The starting design was an 81-residue minibinder with four helices, modelled against a barstar (barnase inhibitor) domain-containing protein from Bacillota.

Target sequence: MSEEIKNIIQYITNKDLVSIKMKLKSNDKIHIVELDGTYIKSWEDYICEIQNRFKFPTSCLDSVDRYLDWMRDLEWLDKEEFVLIINHFNDFCNDNPKIKEEIISDYENVILPFWQDEVKNVVVDGKAKHFLVYLVG

Starting design: MKLEDFFYERHKQLGGKVKKFFVGGLLDMKKVEKEGKTLEEIVDYLLERAARVAKNDPDYEEYREAYLEAARVVREYLASQ

In silico complex, binder last:
Amino acid sequence: MSEEIKNIIQYITNKDLVSIKMKLKSNDKIHIVELDGTYIKSWEDYICEIQNRFKFPTSCLDSVDRYLDWMRDLEWLDKEEFVLIINHFNDFCNDNPKIKEEIISDYENVILPFWQDEVKNVVVDGKAKHFLVYLVG
Amino acid sequence: MKLEDFFYERHKQLGGKVKKFFVGGLLDMKKVEKEGKTLEEIVDYLLERAARVAKNDPDYEEYREAYLEAARVVREYLASQ
Repeated sequence: MSEEIKNIIQYITNKDLVSIKMKLKSNDKIHIVELDGTYIKSWEDYICEIQNRFKFPTSCLDSVDRYLDWMRDLEWLDKEEFVLIINHFNDFCNDNPKIKEEIISDYENVILPFWQDEVKNVVVDGKAKHFLVYLVG
Repeated sequence: MKLEDFFYERHKQLGGKVKKFFVGGLLDMKKVEKEGKTLEEIVDYLLERAARVAKNDPDYEEYREAYLEAARVVREYLASQ
């Protein structure tokens, strides 16, 4: 039986988030990263949070390529699924709409598709994994 | 033969050793394709990305070469059309 992974970005309410978190907290094989959009105004704010919460082996503040490379690795977490939650998404990088758009575009077009499909084709013994993004507003 | 097949064949020729960086180039190119750019414009994009790789990154050369190789793959595909 084929298990089809579909990694997508979902825009949800706070009410929806409560239900989702209750389901997620019972599974210790899921790595959950929760960001507060009210405190993230710039690329530097975002990357400091992401590298800390995803426990990147090295800093990537001055390298977008390193950031994307780490987000397509995550082996050190030893987890089977990944979830990113951005609370107060309307406030997230609100004064920098171009940066906000690029961060989300990288999830939609680079990070999520990698974990859904390409990892199986290009990583030796690569396995697809769920990676879900919830944008709460 | 699809452009993706050119990337996978080159990945095999490289022995899989640059797979993360080469994959990064392919997925970054797919992002740019969604913006409606031509394959010639995608080559220009990949060369620009190669030029902008952070020089103080310990993997600077590997990222740079990944973008340059991706650009070569797109050029080979264009030549095959």

The binder lay across two neighbouring patches of the target. At the charged patch, binder Y63 and Y67 in helix 4, with D57 and D59 in the preceding loop, met target S63, D65, R66 and D69. At the more hydrophobic patch, binder V23 and L27 in helix 2 covered target V110, F114 and V122, while helix 1 reached the polar rim at target E118 and N121.

All structures and changes in binding described here were computed, and none was measured. Each step made one or more replacements in the template, the best design up to that point.

Step 1 combined K31Q in helix 2 with Y67A in helix 4 and came out behind in the prediction. Binder K31 had formed a salt bridge with target D106 and rested against N109, while binder Y67 had lain against target D65 and hydrogen-bonded to it. Glutamine lacks the charge, and alanine lacks both ring and hydroxyl. The variant could not be placed reliably on the target, and either replacement may have been responsible.

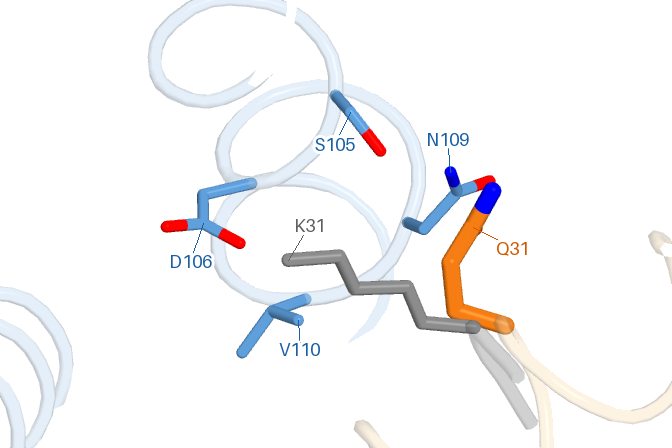
K31Q is laid onto the template's pose near target D106 and N109, with the old side chain gray, the new one orange and target residues blue. Dashes in these pictures mark polar contacts in a single prediction; some don't hold up in repeat predictions, and the text doesn't count them.

Step 2 made Y8R in helix 1, and computed binding went down. The tyrosine had hydrogen-bonded to target E118 and N121 and leaned on N121 and V122. Arginine could in principle pair with the glutamate, but no dependable binding arrangement emerged. The starting design remained the template.

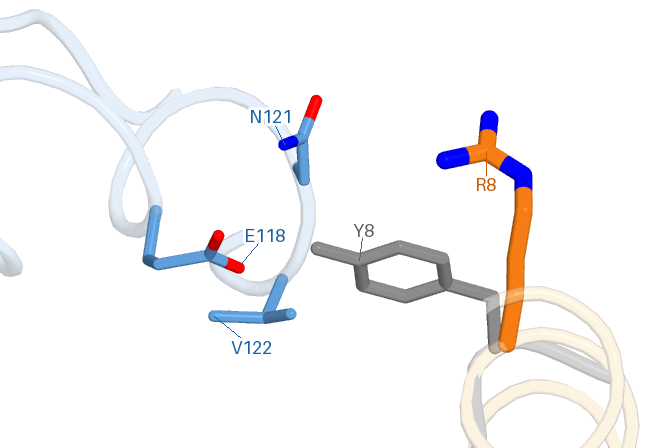
Y8R is superimposed on the template's pose beside target E118, N121 and V122.

Step 3 paired Y8R with G24A in helix 2 and gave a large predicted gain. Binder R8 now formed a salt bridge with target E118 and lay against N121. Binder A24, like the glycine before it, only grazed target R72. Elsewhere, binder K20 moved its salt bridge from target D73 to D69, binder L26 reached target E118, and binder K31 lost its bridge to target D106.

Because Y8R alone had been a predicted loss, G24A made the difference in this background. Its contacts did not explain why, but alanine favors a helix far more than glycine does and may have steadied helix 2. Both replacements entered the template.

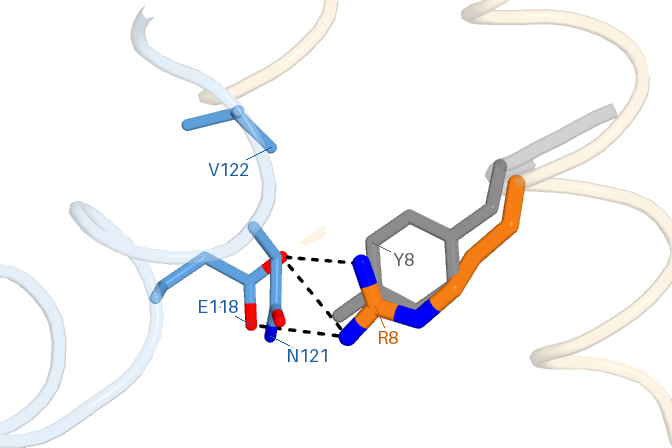
Y8R is shown in the double variant with target E118, N121 and V122.

With Y67K in step 4, the design was predicted to bind far worse. The helix 4 tyrosine had offered target D65 a hydrogen bond and a broad ring surface, and the lysine variant had no trustworthy placement. A positive charge might seem suited to an aspartate, but a flexible lysine apparently could not stand in for a rigid ring with a well-positioned hydroxyl.

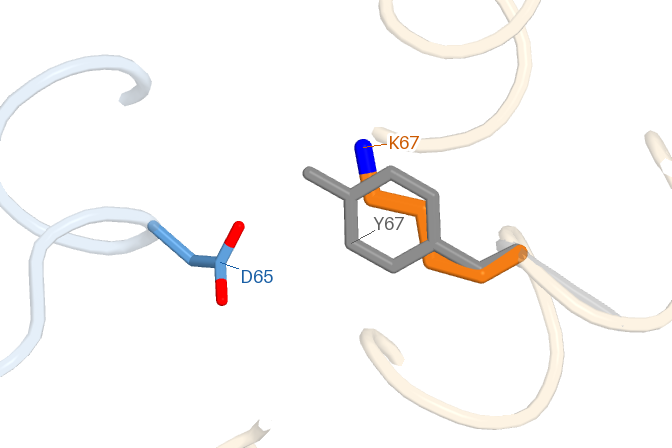
Y67K is overlaid on the template's pose next to target D65.

Step 5 introduced L26H in helix 2, a large predicted loss. The leucine had rested against target E118, whereas the histidine met V122 and the binder shifted on the target. Binder R8 exchanged its salt bridge to target E118 for a hydrogen bond to the backbone of N121, and binder H11 reached target V123 and V124. The more polar ring probably fitted the original arrangement poorly, and the new contacts did not compensate.

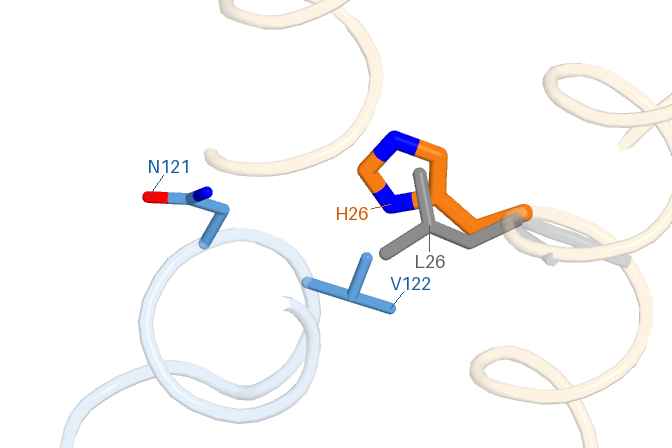
L26H is shown with target N121 and V122, with the earlier binder laid onto the new pose.

Step 6 made D28F, also in helix 2, and computed binding went up. The aspartate had only brushed target V110, whereas the phenylalanine settled against both L68 and V110. An aromatic ring suits these aliphatic side chains better than a carboxylate, which is costly to remove from water. The gain therefore probably came from extending the hydrophobic contact, even though binder L27 lost touch with target E118. D28F was carried forward.

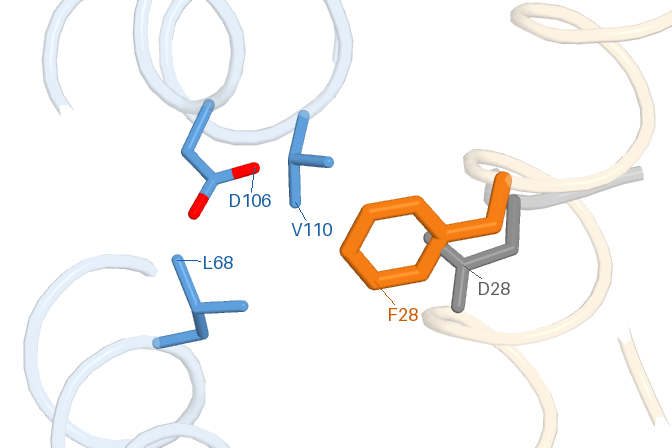
D28F is shown with target L68, D106 and V110.

In step 7, L27V and F28L together came out far behind in the prediction. Binder L27 had covered target V110 and F114, but valine reached only V110. Leucine at binder position 28 lost target L68 and scarcely reached V110. Binder K31 regained its salt bridge to target D106, which did not make up the difference. Both helix 2 positions stayed hydrophobic, suggesting that size and reach mattered, although the two effects could not be separated.

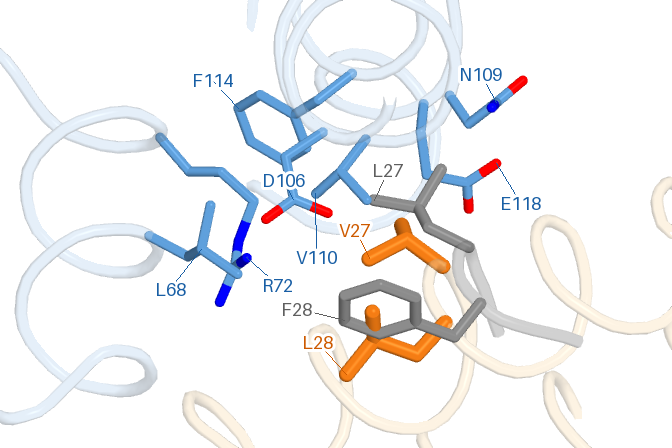
L27V and F28L are shown among target residues including L68, V110 and F114.

Step 8 tested R8T and left predicted binding about the same. The arginine's salt bridge to target E118 and its contact with N121 disappeared, and threonine made no lasting contact of its own. Binder L27 again touched target E118. The salt bridge from helix 1 thus appeared dispensable in this background, although the template kept R8.

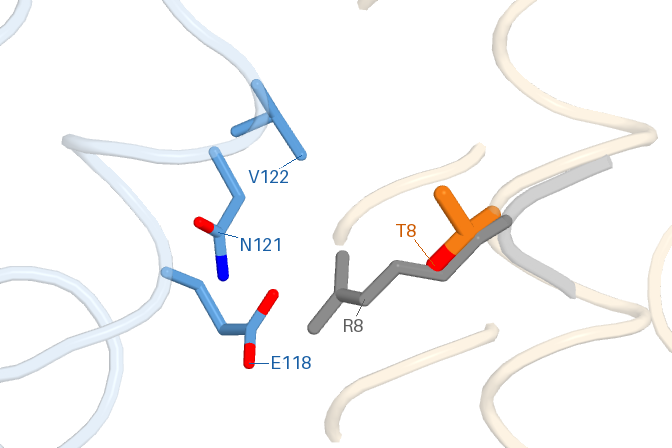
R8T is shown beside target E118, N121 and V122.

A24D, in step 9, produced no clear change in the prediction. Where alanine had only skimmed target R72, aspartate lay against it and formed a salt bridge. The new carboxylate also sat close to the like charge of target D65, and binder L27 lost contact with target F114. These effects may have cancelled, and A24 stayed in the template.

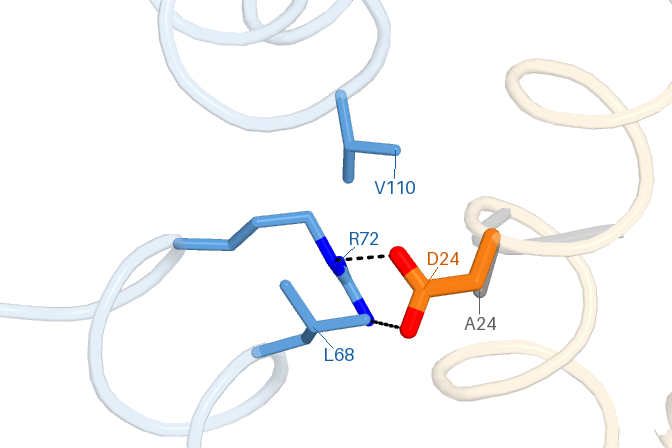
A24D is shown with target L68, R72 and V110.

Step 10 placed D59Q in the loop before helix 4, and computed binding fell sharply. The aspartate had formed a salt bridge with target R66, and without it the prediction did not settle on a reliable complex. Glutamine can hydrogen-bond but is neutral and longer, so the loop probably depended on a well-placed negative charge, even with binder D57 still available to the same arginine.

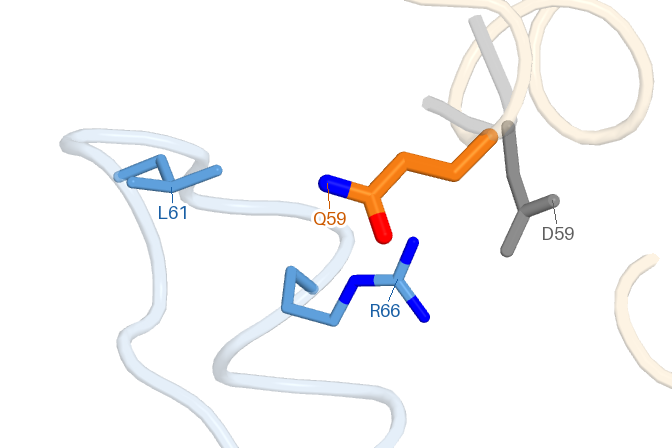
D59Q is laid onto the template's pose near target L61 and R66.

Step 11 made H11R in helix 1 and was predicted to bind far worse. The histidine had rested on target V122. Arginine kept that contact, added N121 and formed a salt bridge with target E118, while binder R8 lost its hold on both E118 and N121. Binder V23 also left target F114 for E118. Since R8T had shown the R8 contacts to be expendable, the disturbed hydrophobic contact was a likelier cause than their loss.

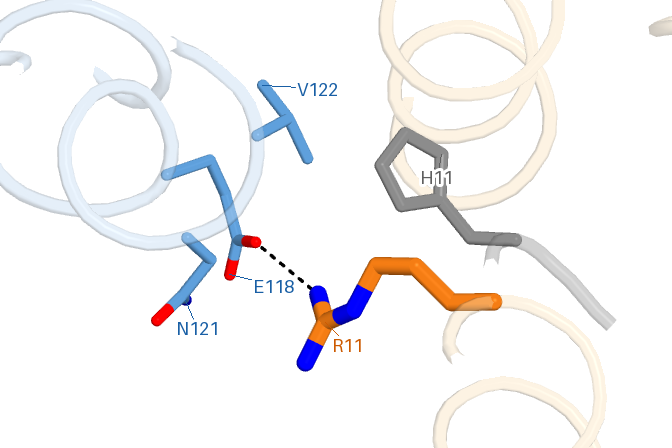
H11R is shown with target E118, N121 and V122.

Step 12 introduced Y67D and gave a large predicted loss. It removed the ring and hydroxyl that had engaged target D65, and no credible bound arrangement was found. Repulsion between the aspartates may have contributed. However, lysine had also fared poorly here, so loss of the tyrosine itself was the simpler explanation for both results.

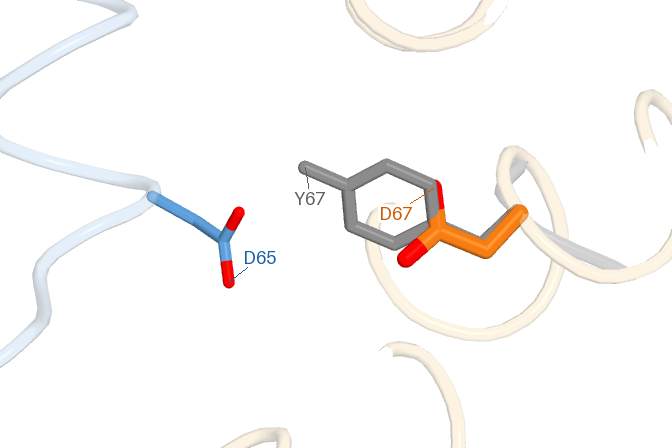
Y67D is superimposed on the template's pose beside target D65.

Step 13 combined A24H with L27V, and the pair came out far behind in the prediction. Unlike alanine, which had hardly reached the target, the histidine hydrogen-bonded to target D65, D69 and R72. Meanwhile, binder positions 23 and 27 both lost target F114, and binder K20 lost its salt bridge to target D69. The added hydrogen bonds apparently did not offset these losses. L27V had also been present in step 7, which made it a suspect, but it was not tested alone.

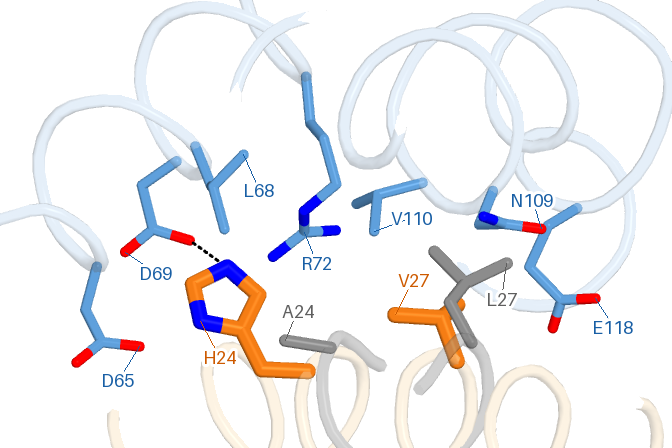
A24H and L27V are shown among target residues including D65, D69, R72 and V110.

In step 14, V23Y in helix 2 and Y63E in helix 4 sent computed binding steeply down. Binder V23 had nestled against target F114 and V122, and binder Y63 had spanned target D65, R66 and D69. The variant's position on the target was left uncertain. Tyrosine may have been too bulky for the valine's site, or glutamate may have been repelled by the target's aspartates, and the pairing could not distinguish these causes.

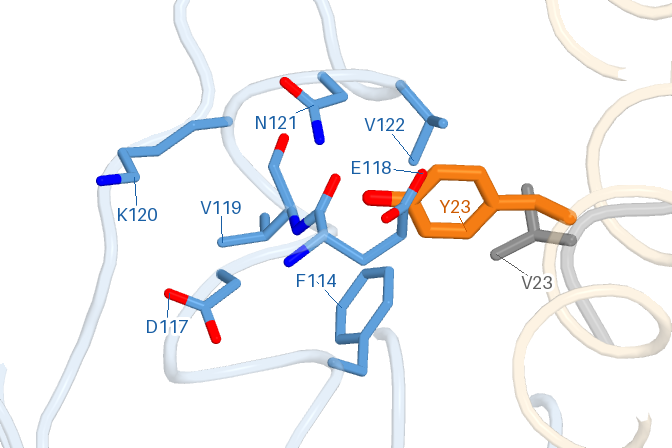
V23Y is overlaid on the template's pose near target F114, E118 and V122.

Step 15 made the loop replacement N56L, with predicted binding essentially unchanged. The asparagine had made only glancing contact with target L61, and leucine found no consistent partner. The position seemed too peripheral for a hydrophobic side chain to help, and the template was retained.

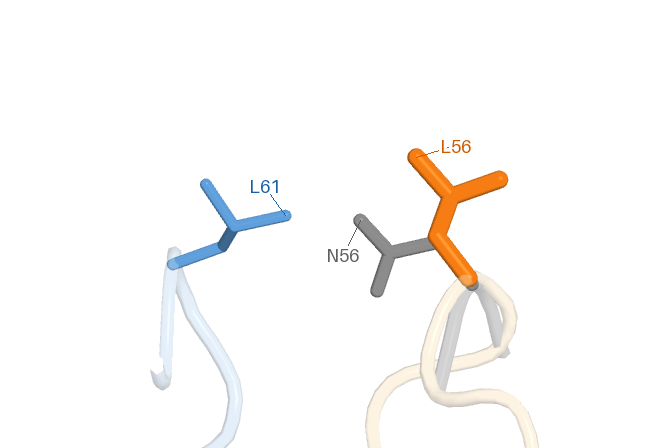
N56L is shown near target L61.

Step 16 joined F28L in helix 2 to P58F in the loop, for a predicted loss. Leucine kept the contact with target V110 but gave up L68, while phenylalanine at binder position 58, like the proline, only brushed target R66. The shorter reach at position 28 was consistent with step 7, although removing the proline might also have loosened the loop.

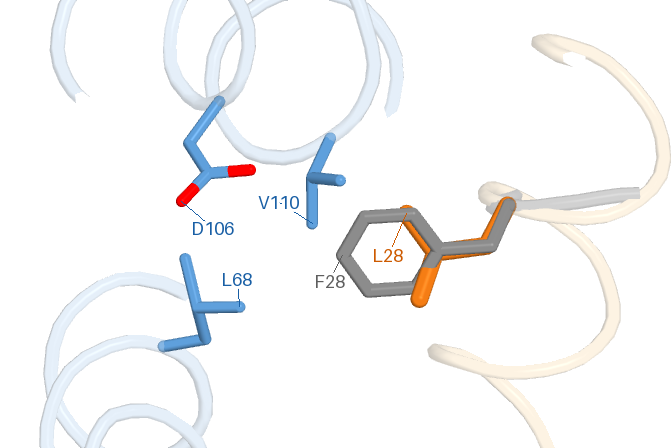
F28L is shown with target L68, D106 and V110.

The best design overall was the template from step 6. It carried Y8R, G24A and D28F, had a confidently modelled interface, and was predicted to bind far better than the starting design.

Final design: MKLEDFFRERHKQLGGKVKKFFVAGLLFMKKVEKEGKTLEEIVDYLLERAARVAKNDPDYEEYREAYLEAARVVREYLASQ

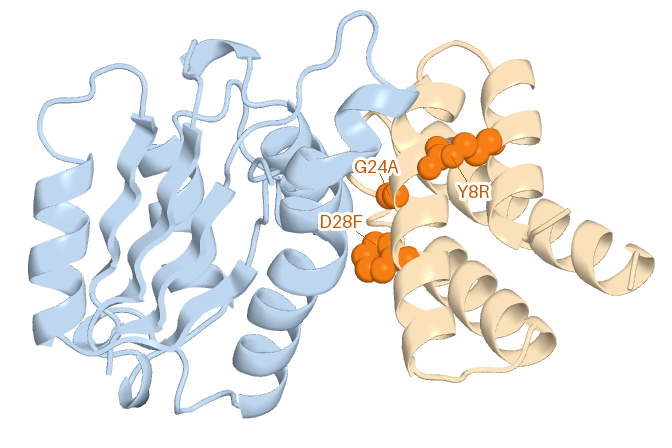
The whole final complex is shown with the target pale blue, the binder pale orange and the side chains from Y8R, G24A and D28F as orange spheres.

Against this target, the predictions favored a binder whose helix 2 presented a well-fitted hydrophobic face: valine at 23 against target F114 and V122, leucine at 27 against target V110 and F114, and phenylalanine at 28 against target L68 and V110. Alanine was preferred to glycine at binder position 24, with aspartate about equal to alanine. At the charged patch, they favored aspartate at binder position 59 facing target R66 and tyrosine at 67 facing target D65. Binder D57 and Y63 also engaged this patch, though neither was tested alone. Binder positions 8 and 56 tolerated threonine and leucine, respectively.

The predictions disfavored either charge at binder position 67, neutral glutamine at 59, histidine at 26, arginine at 11, and combinations that shrank the side chains at 27 or 28. Extra salt bridges and hydrogen bonds brought no predicted gain when the hydrophobic contact with target F114 was reduced along the way.